Researcher: A glutamate on a strand of the target faces the binder, with hydrophobic residues nearby. The target is a thioesterase superfamily protein from Candidatus Jorgensenbacteria, and the binder is a nanobody.

Target: MKVVVDGSDIDEYCHKNYKAYPRLFEPAQDAFMNERGIGFAAIEQLFGLRSPVKLMEVAYHQELREGDEVEITTEVSVGNTSITYYQAATKDGVVAAEMKLVVVLTTSEGPARIPDEIRAKLK

Starting nanobody: QVQLVESGGGLVQAGGSLKVSCAASGRTFSNYEFAWFRQAPGKEREFVSGITLLGLAFYADSVKGRFTISRDNTKNTVSLQMDSLKPEDTAVYYCAAIYPGGGRIDYPEDMAYWGQGTQVTVSS

This is the structural model for those sequences.
């Protein structure tokens, strides 16, 4: 997925603000899940499951500036109760930033096993 | 500084499976990206698979769906599970390391450290 770094997230030194990097990756997460019919809103409506973020790791390898064109690569793995996103923003063939995001599916009683319908769509 | 040592190579029948591993020395293992490259006789070294600092995997088209790369930062190992092996997978398999952001993970010329290689032979 190609993305151009947006000027709205540039700090006073003309670099992408480190807090804005999750927003760089979020459209690709949404695209990945929506293409499979299992966006997080649909998960809640169809399965009655909430999807809180449990863990987010972001690594910054090179600075990104307004106007930089990056390729966003997204892969997903499925655990028993969790969905993990692995994402990278690649500039000129080099990984400039990456994110690991762990989402746990839950009910009011705690973590819930991922439904087989969801698991199948992620394979 | 990191030293890389591959193991797990051997002879396997076509359609079989094999796992190769790369042990890395040094407390800085968790600061590197890793890749597997392979070289068949008379051919140039080619990219097989790579894994980023946070665990994103890349695969050459020829192995995608058959090979799985993983890393274990607690054991300082990188592994390549090779399933559905074909005779054309026969090669010396090399583990390599690069600093994140230091170059392209799929370019052998960008790698900072190399192992000595392990032979994988797939018989028909």
């Amino acid at each position: 997925m190609k993305v151009v770094v947006d000027g709205s997230d540039i700090d006073e030194y003309c670099h992408k603000n480190y807090k804005a990097y999750p927003r760089l990756f979020e459209p690709a997460q949404d695209a990945f899940m929506n293409e499979r019919g299992i966006g997080f809103a649909a998960i809640e409506q169809l399965f009655g499951l909430r999807s809180p973020v449990k863990l987010m790791e972001v690594a910054y390898h090179q600075e990104l500036r307004e106007g930089d064109e990056v390729e966003i690569t997204t892969e997903v793995s499925v655990g028993n109760t969790s969905i993990t996103y692995y994402q990278a923003a690649t500039k000129d063939g080099v990984v400039a930033a990456e994110m690991k995001l762990v989402v746990v599916l839950t009910t009011s009683e705690g973590p819930a096993r991922i439904p087989d319908e969801i698991r199948a769509k992620l394979k | 500084q990191v030293q890389l040592v591959e193991s797990g190579g051997g002879l396997v029948q076509a359609g079989g499976s094999l796992k190769v591993s790369c042990a890395a020395s040094g407390r800085t293992f968790s600061n590197y990206e890793f890749a597997w490259f392979r070289q068949a006789p008379g051919k140039e070294r080619e990219f097989v698979s790579g894994i980023t600092l946070l665990g994103l995997a890349f695969y050459a088209d020829s192995v995608k769906g058959r090979f799985t790369i993983s890393r274990d930062n607690t054991k300082n190992t990188v592994s390549l599970q090779m399933d559905s092996l074909k005779p054309e997978d026969t090669a010396v398999y090399y583990c390599a390391a690069i600093y994140p952001g230091g170059g392209r993970i799929d370019y052998p010329e960008d790698m900072a450290y190399w192992g000595q290689g392990t032979q994988v032979t797939v018989s028909s």

Modeller: That glutamate is E98, numbering sequentially along each chain rather than by an antibody scheme. All structures and shifts in binding here are computed, not measured. Each design modifies the baseline, meaning the best nanobody so far.

Researcher: The binder's L54, in CDR2, lies against target E57, V58, A59, E98, M99 and K100, while G103 in CDR3 grazes target V94. Is binding gained or reduced with L54→K and G103→E?

Modeller: Greatly reduced, by prediction. No reliable bound structure emerges. Burying a charge at 54 is probably costly, but either change could be responsible.

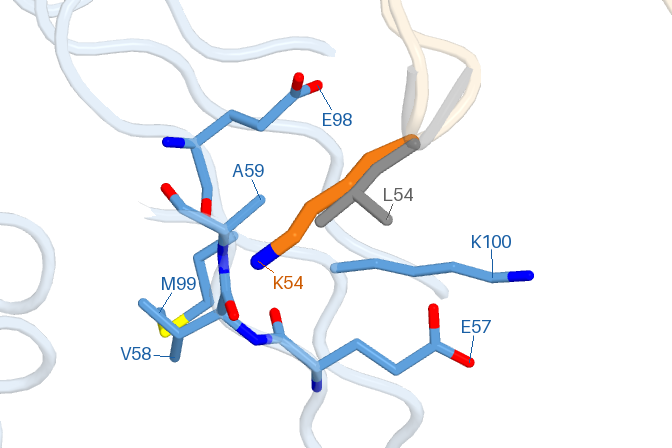
L54→K overlaid on the baseline pose, with the old side chain gray, the new one orange, and target E57, V58, A59, E98, M99 and K100 blue. In every panel, a dashed line is a polar contact in that particular model; a bond that most other predictions lack is treated as absent in the text.

Researcher: G101 in CDR3 makes a backbone hydrogen bond to target Q62. Is G101→L a neutral change?

Modeller: No, it's predicted to be very detrimental. The nanobody's placement becomes uncertain. The loop may need glycine's small size or backbone freedom to reach Q62.

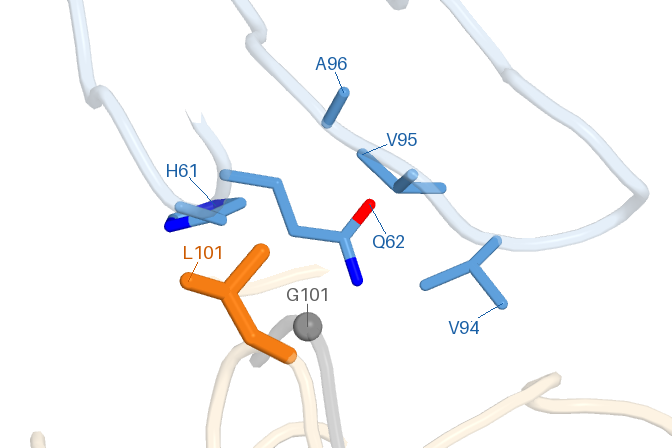
G101→L overlaid on the baseline pose, near target H61, Q62 and V95.

Researcher: F58 in CDR2 rests on target V95, and binder G103 brushes target V94. Is the binder improved by F58→L with G103→F?

Modeller: It appears not; predicted binding worsens sharply. There is no convincing complex to inspect. Leucine may cover V95 poorly, or the new ring may crowd CDR3.

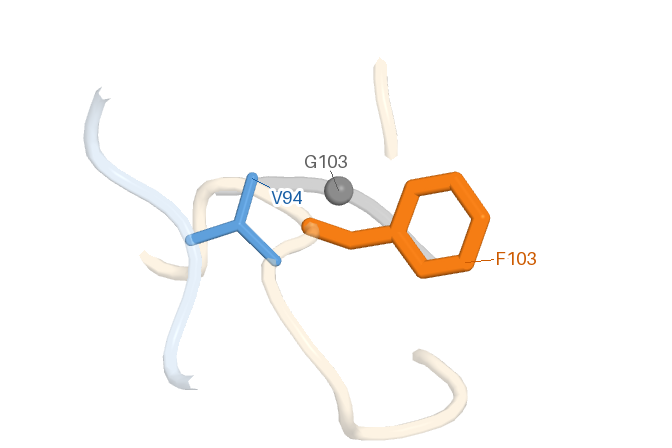
G103→F overlaid on the baseline pose, beside target V94.

Researcher: L53 in CDR2 contacts target H61 and makes a backbone hydrogen bond to E98, while Y107 in CDR3 has no lasting contact. How would binding shift with L53→K and Y107→R?

Modeller: It is predicted to strengthen, and both changes enter the baseline. K53 only skims H61 and E98, and R107 has no stable partner, so contacts don't explain the gain. Added positive charge may suit this acidic surface, though neither change is isolated.

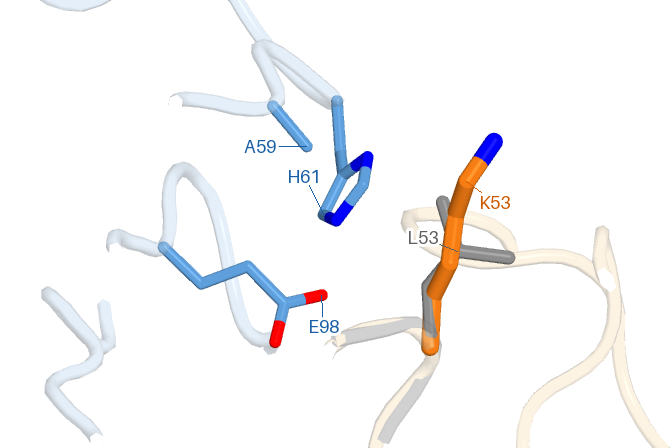
L53→K beside target A59, H61 and E98.

Researcher: Help me understand how F58→Y, at the binder's ring on target V95, affects recognition.

Modeller: Predicted recognition suffers badly. No dependable binding arrangement remains. Tyrosine adds only a hydroxyl, which may be hard to accommodate among this baseline's surrounding residues.

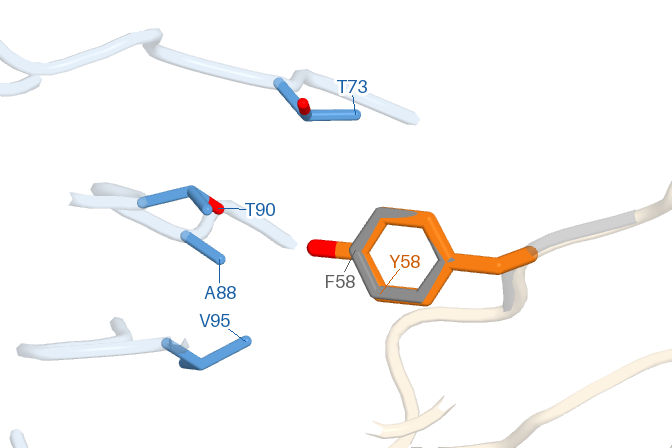
F58→Y overlaid on the baseline pose, near target T73, A88, T90 and V95.

Researcher: E33 in CDR1 sits near the like-charged target E98, and binder F58 still meets V95. Is binding gained or reduced with E33→M and F58→Y together?

Modeller: Gained, in the prediction, and both are carried forward. Binder M33 now covers target V95, while Y58 leans on target T73. Only E33→M separates this design from the previous one, so it accounts for the reversal, probably by replacing charge repulsion with hydrophobic contact. Whether tyrosine beats phenylalanine alongside M33 remains unknown.

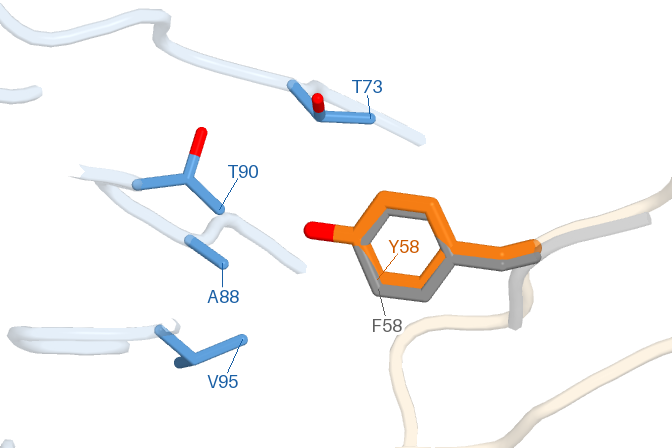
F58→Y among target T73, A88, T90 and V95.

Researcher: G102 in CDR3 has no consistent target contact. Is G102→R neutral for binding?

Modeller: No, it's computed to be beneficial, and it joins the baseline. R102 finds no regular partner either, so contacts offer no explanation. Longer-range attraction to the target's acidic residues is plausible.

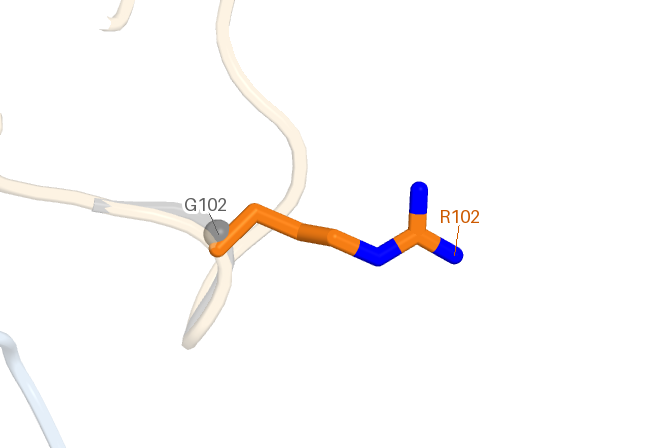
G102→R, with no target residue close enough to be drawn.

Researcher: G55 in CDR2 lightly touches target Y86 and E98, and R104 in CDR3 lies on target G93. Is the binder improved by G55→F and R104→W?

Modeller: It appears not; modelled binding is far worse. The complex cannot be placed with confidence. Either bulky ring might clash, and losing a positive charge could also hurt.

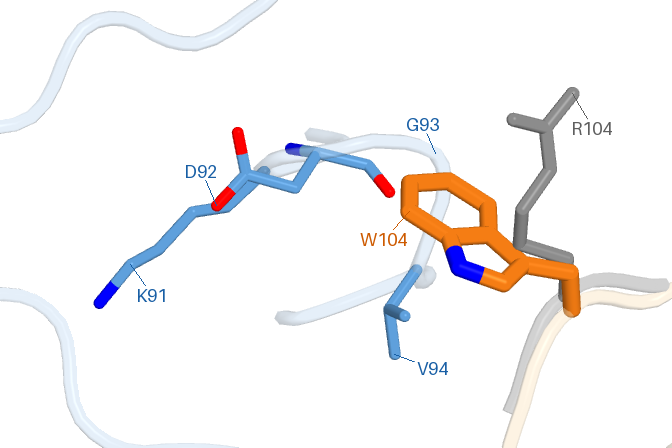
R104→W overlaid on the baseline pose, near target K91, D92, G93 and V94.

Researcher: L56 in CDR2 nestles against target T73, E75, Y86, Q87 and A88, and binder G101 bonds to target Q62. How would binding shift with L56→Y and G101→A?

Modeller: It is expected to weaken greatly. Y56 keeps those contacts, reaches target T74 and hydrogen-bonds to T73, while binder Y58 moves from T73 to V95. Binder A101 and K53 touch target H61, but the Q62 bond disappears. That loss or the rearrangement around T73 may outweigh the added contacts.

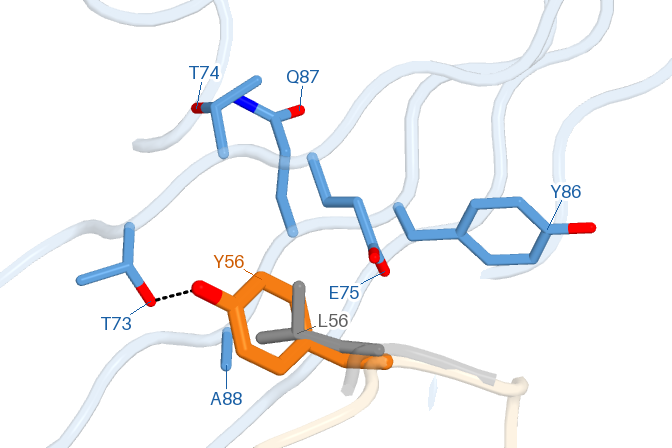
L56→Y against target T73, T74, E75, Y86, Q87 and A88.

Researcher: Binder L54 spans the target strands around V58 and M99, and P100 in CDR3 sits against target H61. I wonder what L54→F and P100→N do to recognition.

Modeller: Recognition suffers heavily in the prediction. Both positions keep their contacts and binder K53 reaches target A59, but binder L56 loses target Q87 and Y58 loses T73. The larger ring may displace CDR2, while removing proline may loosen CDR3.

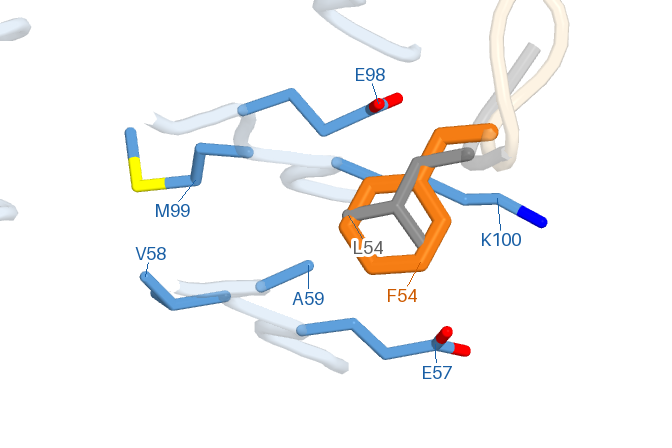
L54→F against target E57, V58, A59, E98, M99 and K100.

Researcher: Binder L54 fits beside target E98, and L56 beside target Y86. Is binding gained or reduced with L54→Y and L56→F?

Modeller: Severely reduced, as modelled. No trustworthy pose results. Branched leucines may fit these strands better than broad rings, though the pair doesn't show which position matters more.

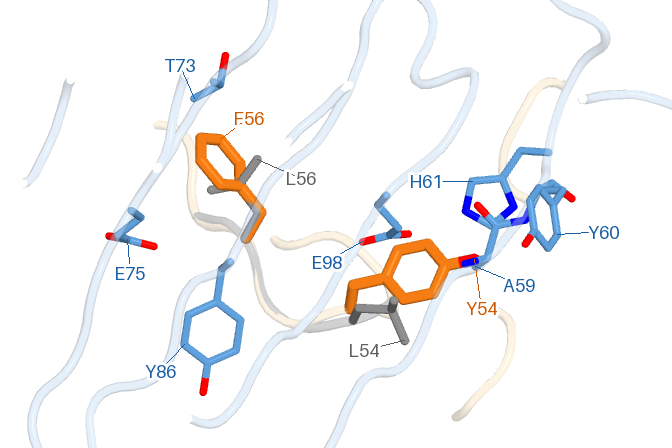
L54→Y and L56→F overlaid on the baseline pose, near target A59, H61, T73, Y86 and E98.

Researcher: Besides lying across the strands, binder L54 makes a backbone hydrogen bond to target E98. Is L54→F alone neutral?

Modeller: No, it's predicted to be detrimental. The bond and contact partners persist, so they don't explain the loss; a subtler shape mismatch might. The drop is larger when P100→N accompanies it, suggesting that the proline contributes too.

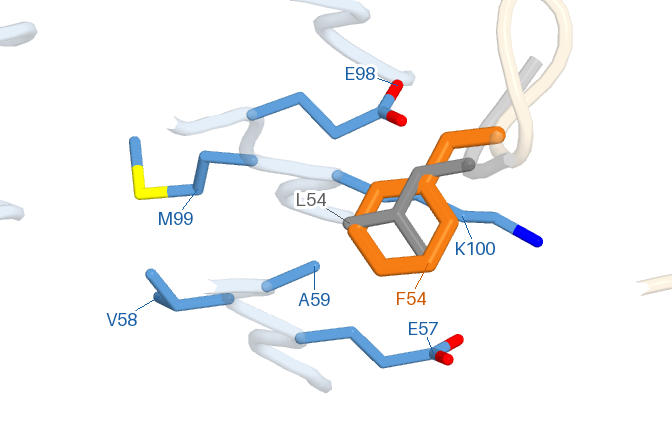
L54→F beside target E57, V58, A59, E98, M99 and K100.

Researcher: Binder L56 occupies the target patch around T73 and Y86, and G101 holds target Q62. Is the binder improved by L56→Y with G101→P?

Modeller: It appears not; computed binding falls steeply. Y56 again hydrogen-bonds to T73, binder Y58 shifts to target V95, and P101 trades the Q62 bond for contact with target H61. Losing glycine is a plausible cause, but L56→Y may share the blame.

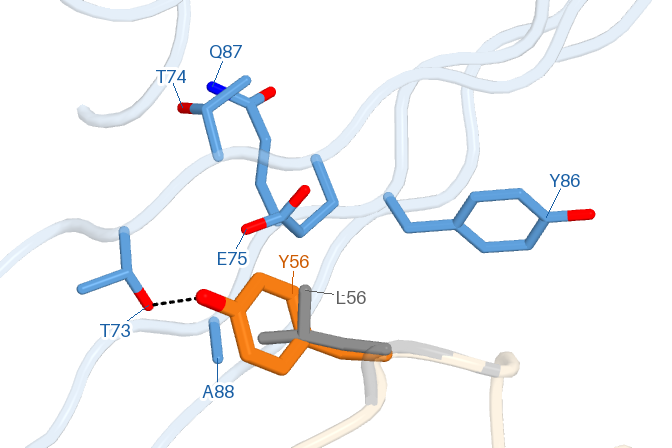
L56→Y among target T73, T74, E75, Y86, Q87 and A88.

Researcher: A57 in CDR2 just reaches target E75, as binder G103 does target V94. How would binding shift with A57→L and G103→L?

Modeller: It would weaken markedly, according to the prediction. No clear bound arrangement appears. One or both positions may lack room for leucine, since light contact needn't mean spare space.

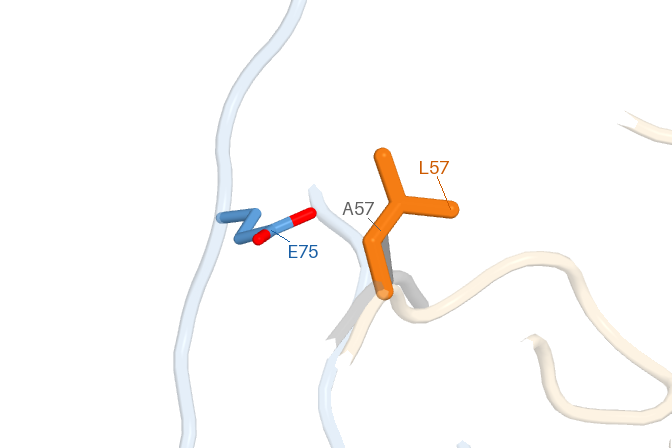
A57→L overlaid on the baseline pose, beside target E75.

Researcher: Binder G55 skims target Y86 and E98, and G101 bonds to target Q62. Can you explain the effect of G55→N and G101→S on recognition?

Modeller: Modelled recognition suffers. N55 settles against Y86, S101 exchanges the Q62 bond for contact with target H61, and binder L54 loses target K100. Every design replacing G101 fares worse, which points toward that glycine, although N55 could contribute.

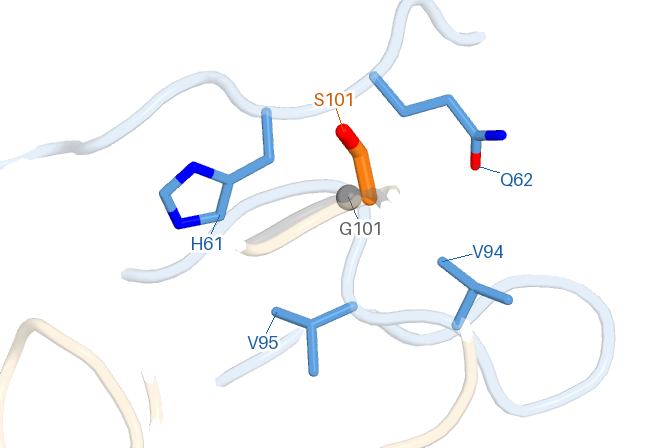
G101→S near target H61, Q62, V94 and V95.

Researcher: Binder L54 has its backbone bond to target E98, and P100 rests on target H61. Is binding gained or reduced with L54→P and P100→Y?

Modeller: Predicted binding is much reduced. The model offers no credible complex. Proline lacks a backbone amide hydrogen and leucine's reach, so it could disrupt both bonding and packing; tyrosine might also distort CDR3.

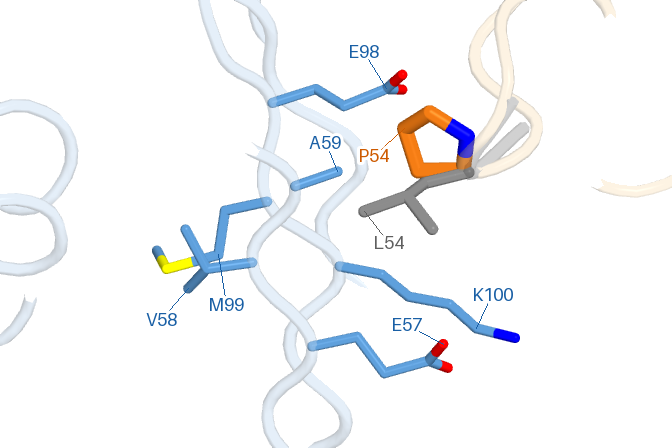
L54→P overlaid on the baseline pose, near target E57, V58, A59, E98, M99 and K100.

Researcher: E109 in CDR3 makes no persistent target contact. Is E109→A neutral?

Modeller: Yes, about neutral in the prediction, so the baseline keeps E109. Alanine doesn't engage the target either. Removing a negative charge apparently doesn't help everywhere, so any electrostatic benefit probably depends on location.

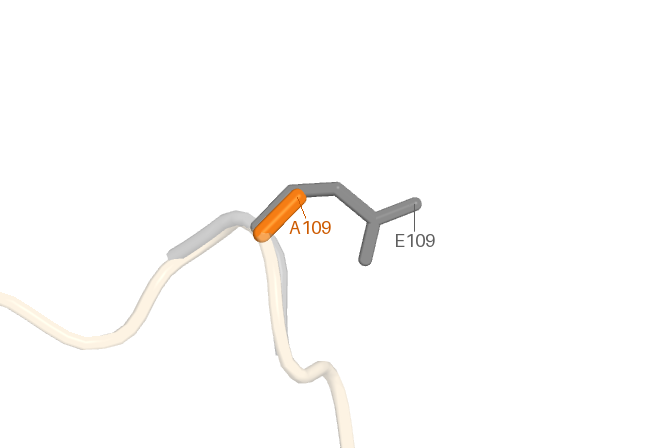
E109→A, with no target residue near enough to be shown.

Researcher: Binder G55 only brushes target Y86 and E98. Is the binder improved by G55→S?

Modeller: It appears not; predicted binding hardly changes, and glycine stays. S55 rests against Y86 and binder K53 reaches target A59, without evident benefit. A small side chain seems to be tolerated at 55.

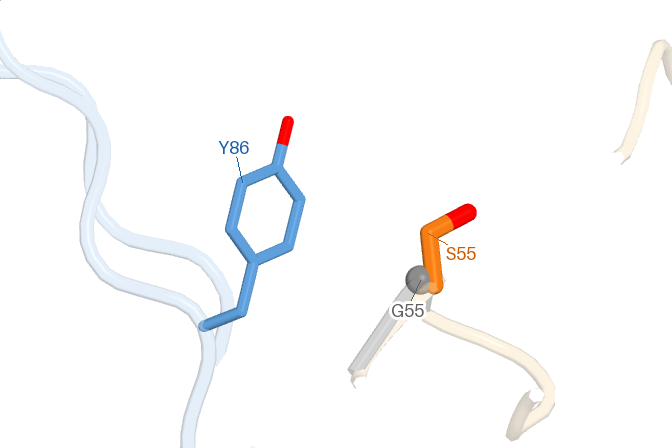
G55→S beside target Y86.

Researcher: Which design is best overall?

Modeller: The one carrying E33→M, L53→K, F58→Y, G102→R and Y107→R. It is predicted to bind far better than the start, with moderate confidence in its interface.

Its sequence: QVQLVESGGGLVQAGGSLKVSCAASGRTFSNYMFAWFRQAPGKEREFVSGITKLGLAYYADSVKGRFTISRDNTKNTVSLQMDSLKPEDTAVYYCAAIYPGRGRIDRPEDMAYWGQGTQVTVSS

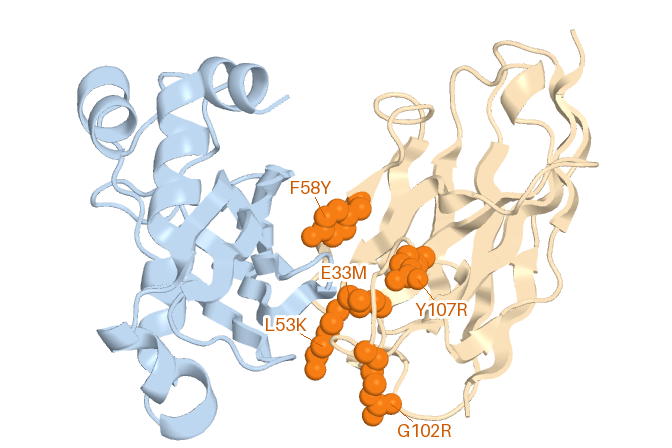
The whole final complex, with the target pale blue, the binder pale orange, and side chains that differ from the start as orange spheres.

Researcher: What does this target want from a binder?

Modeller: The predictions favor a CDR2 fitted closely to the target's strands. Binder T52 hydrogen-bonds to target E98, and K53 and L54 add backbone bonds to it. Leucine suits position 54, across the strands bearing target V58 and M99, and position 56, against target Y86 and A88. Opposite target V95, they favor uncharged, hydrophobic M33, paired with binder Y58 on target T73.

In CDR3 they favor keeping proline at 100 against target H61, glycine at 101 for the bond to target Q62, and arginine at 104 on target G93. Positive charge is favored at binder 102, and at 53 and 107 taken together.

They argue against an acidic side chain near target E98, tyrosine at binder 58 while E33 remains, and replacing binder L54 or G101. Larger residues at binder 56, 57 and 103, or rings at 55 and 104, also look risky, though that evidence comes only from paired changes.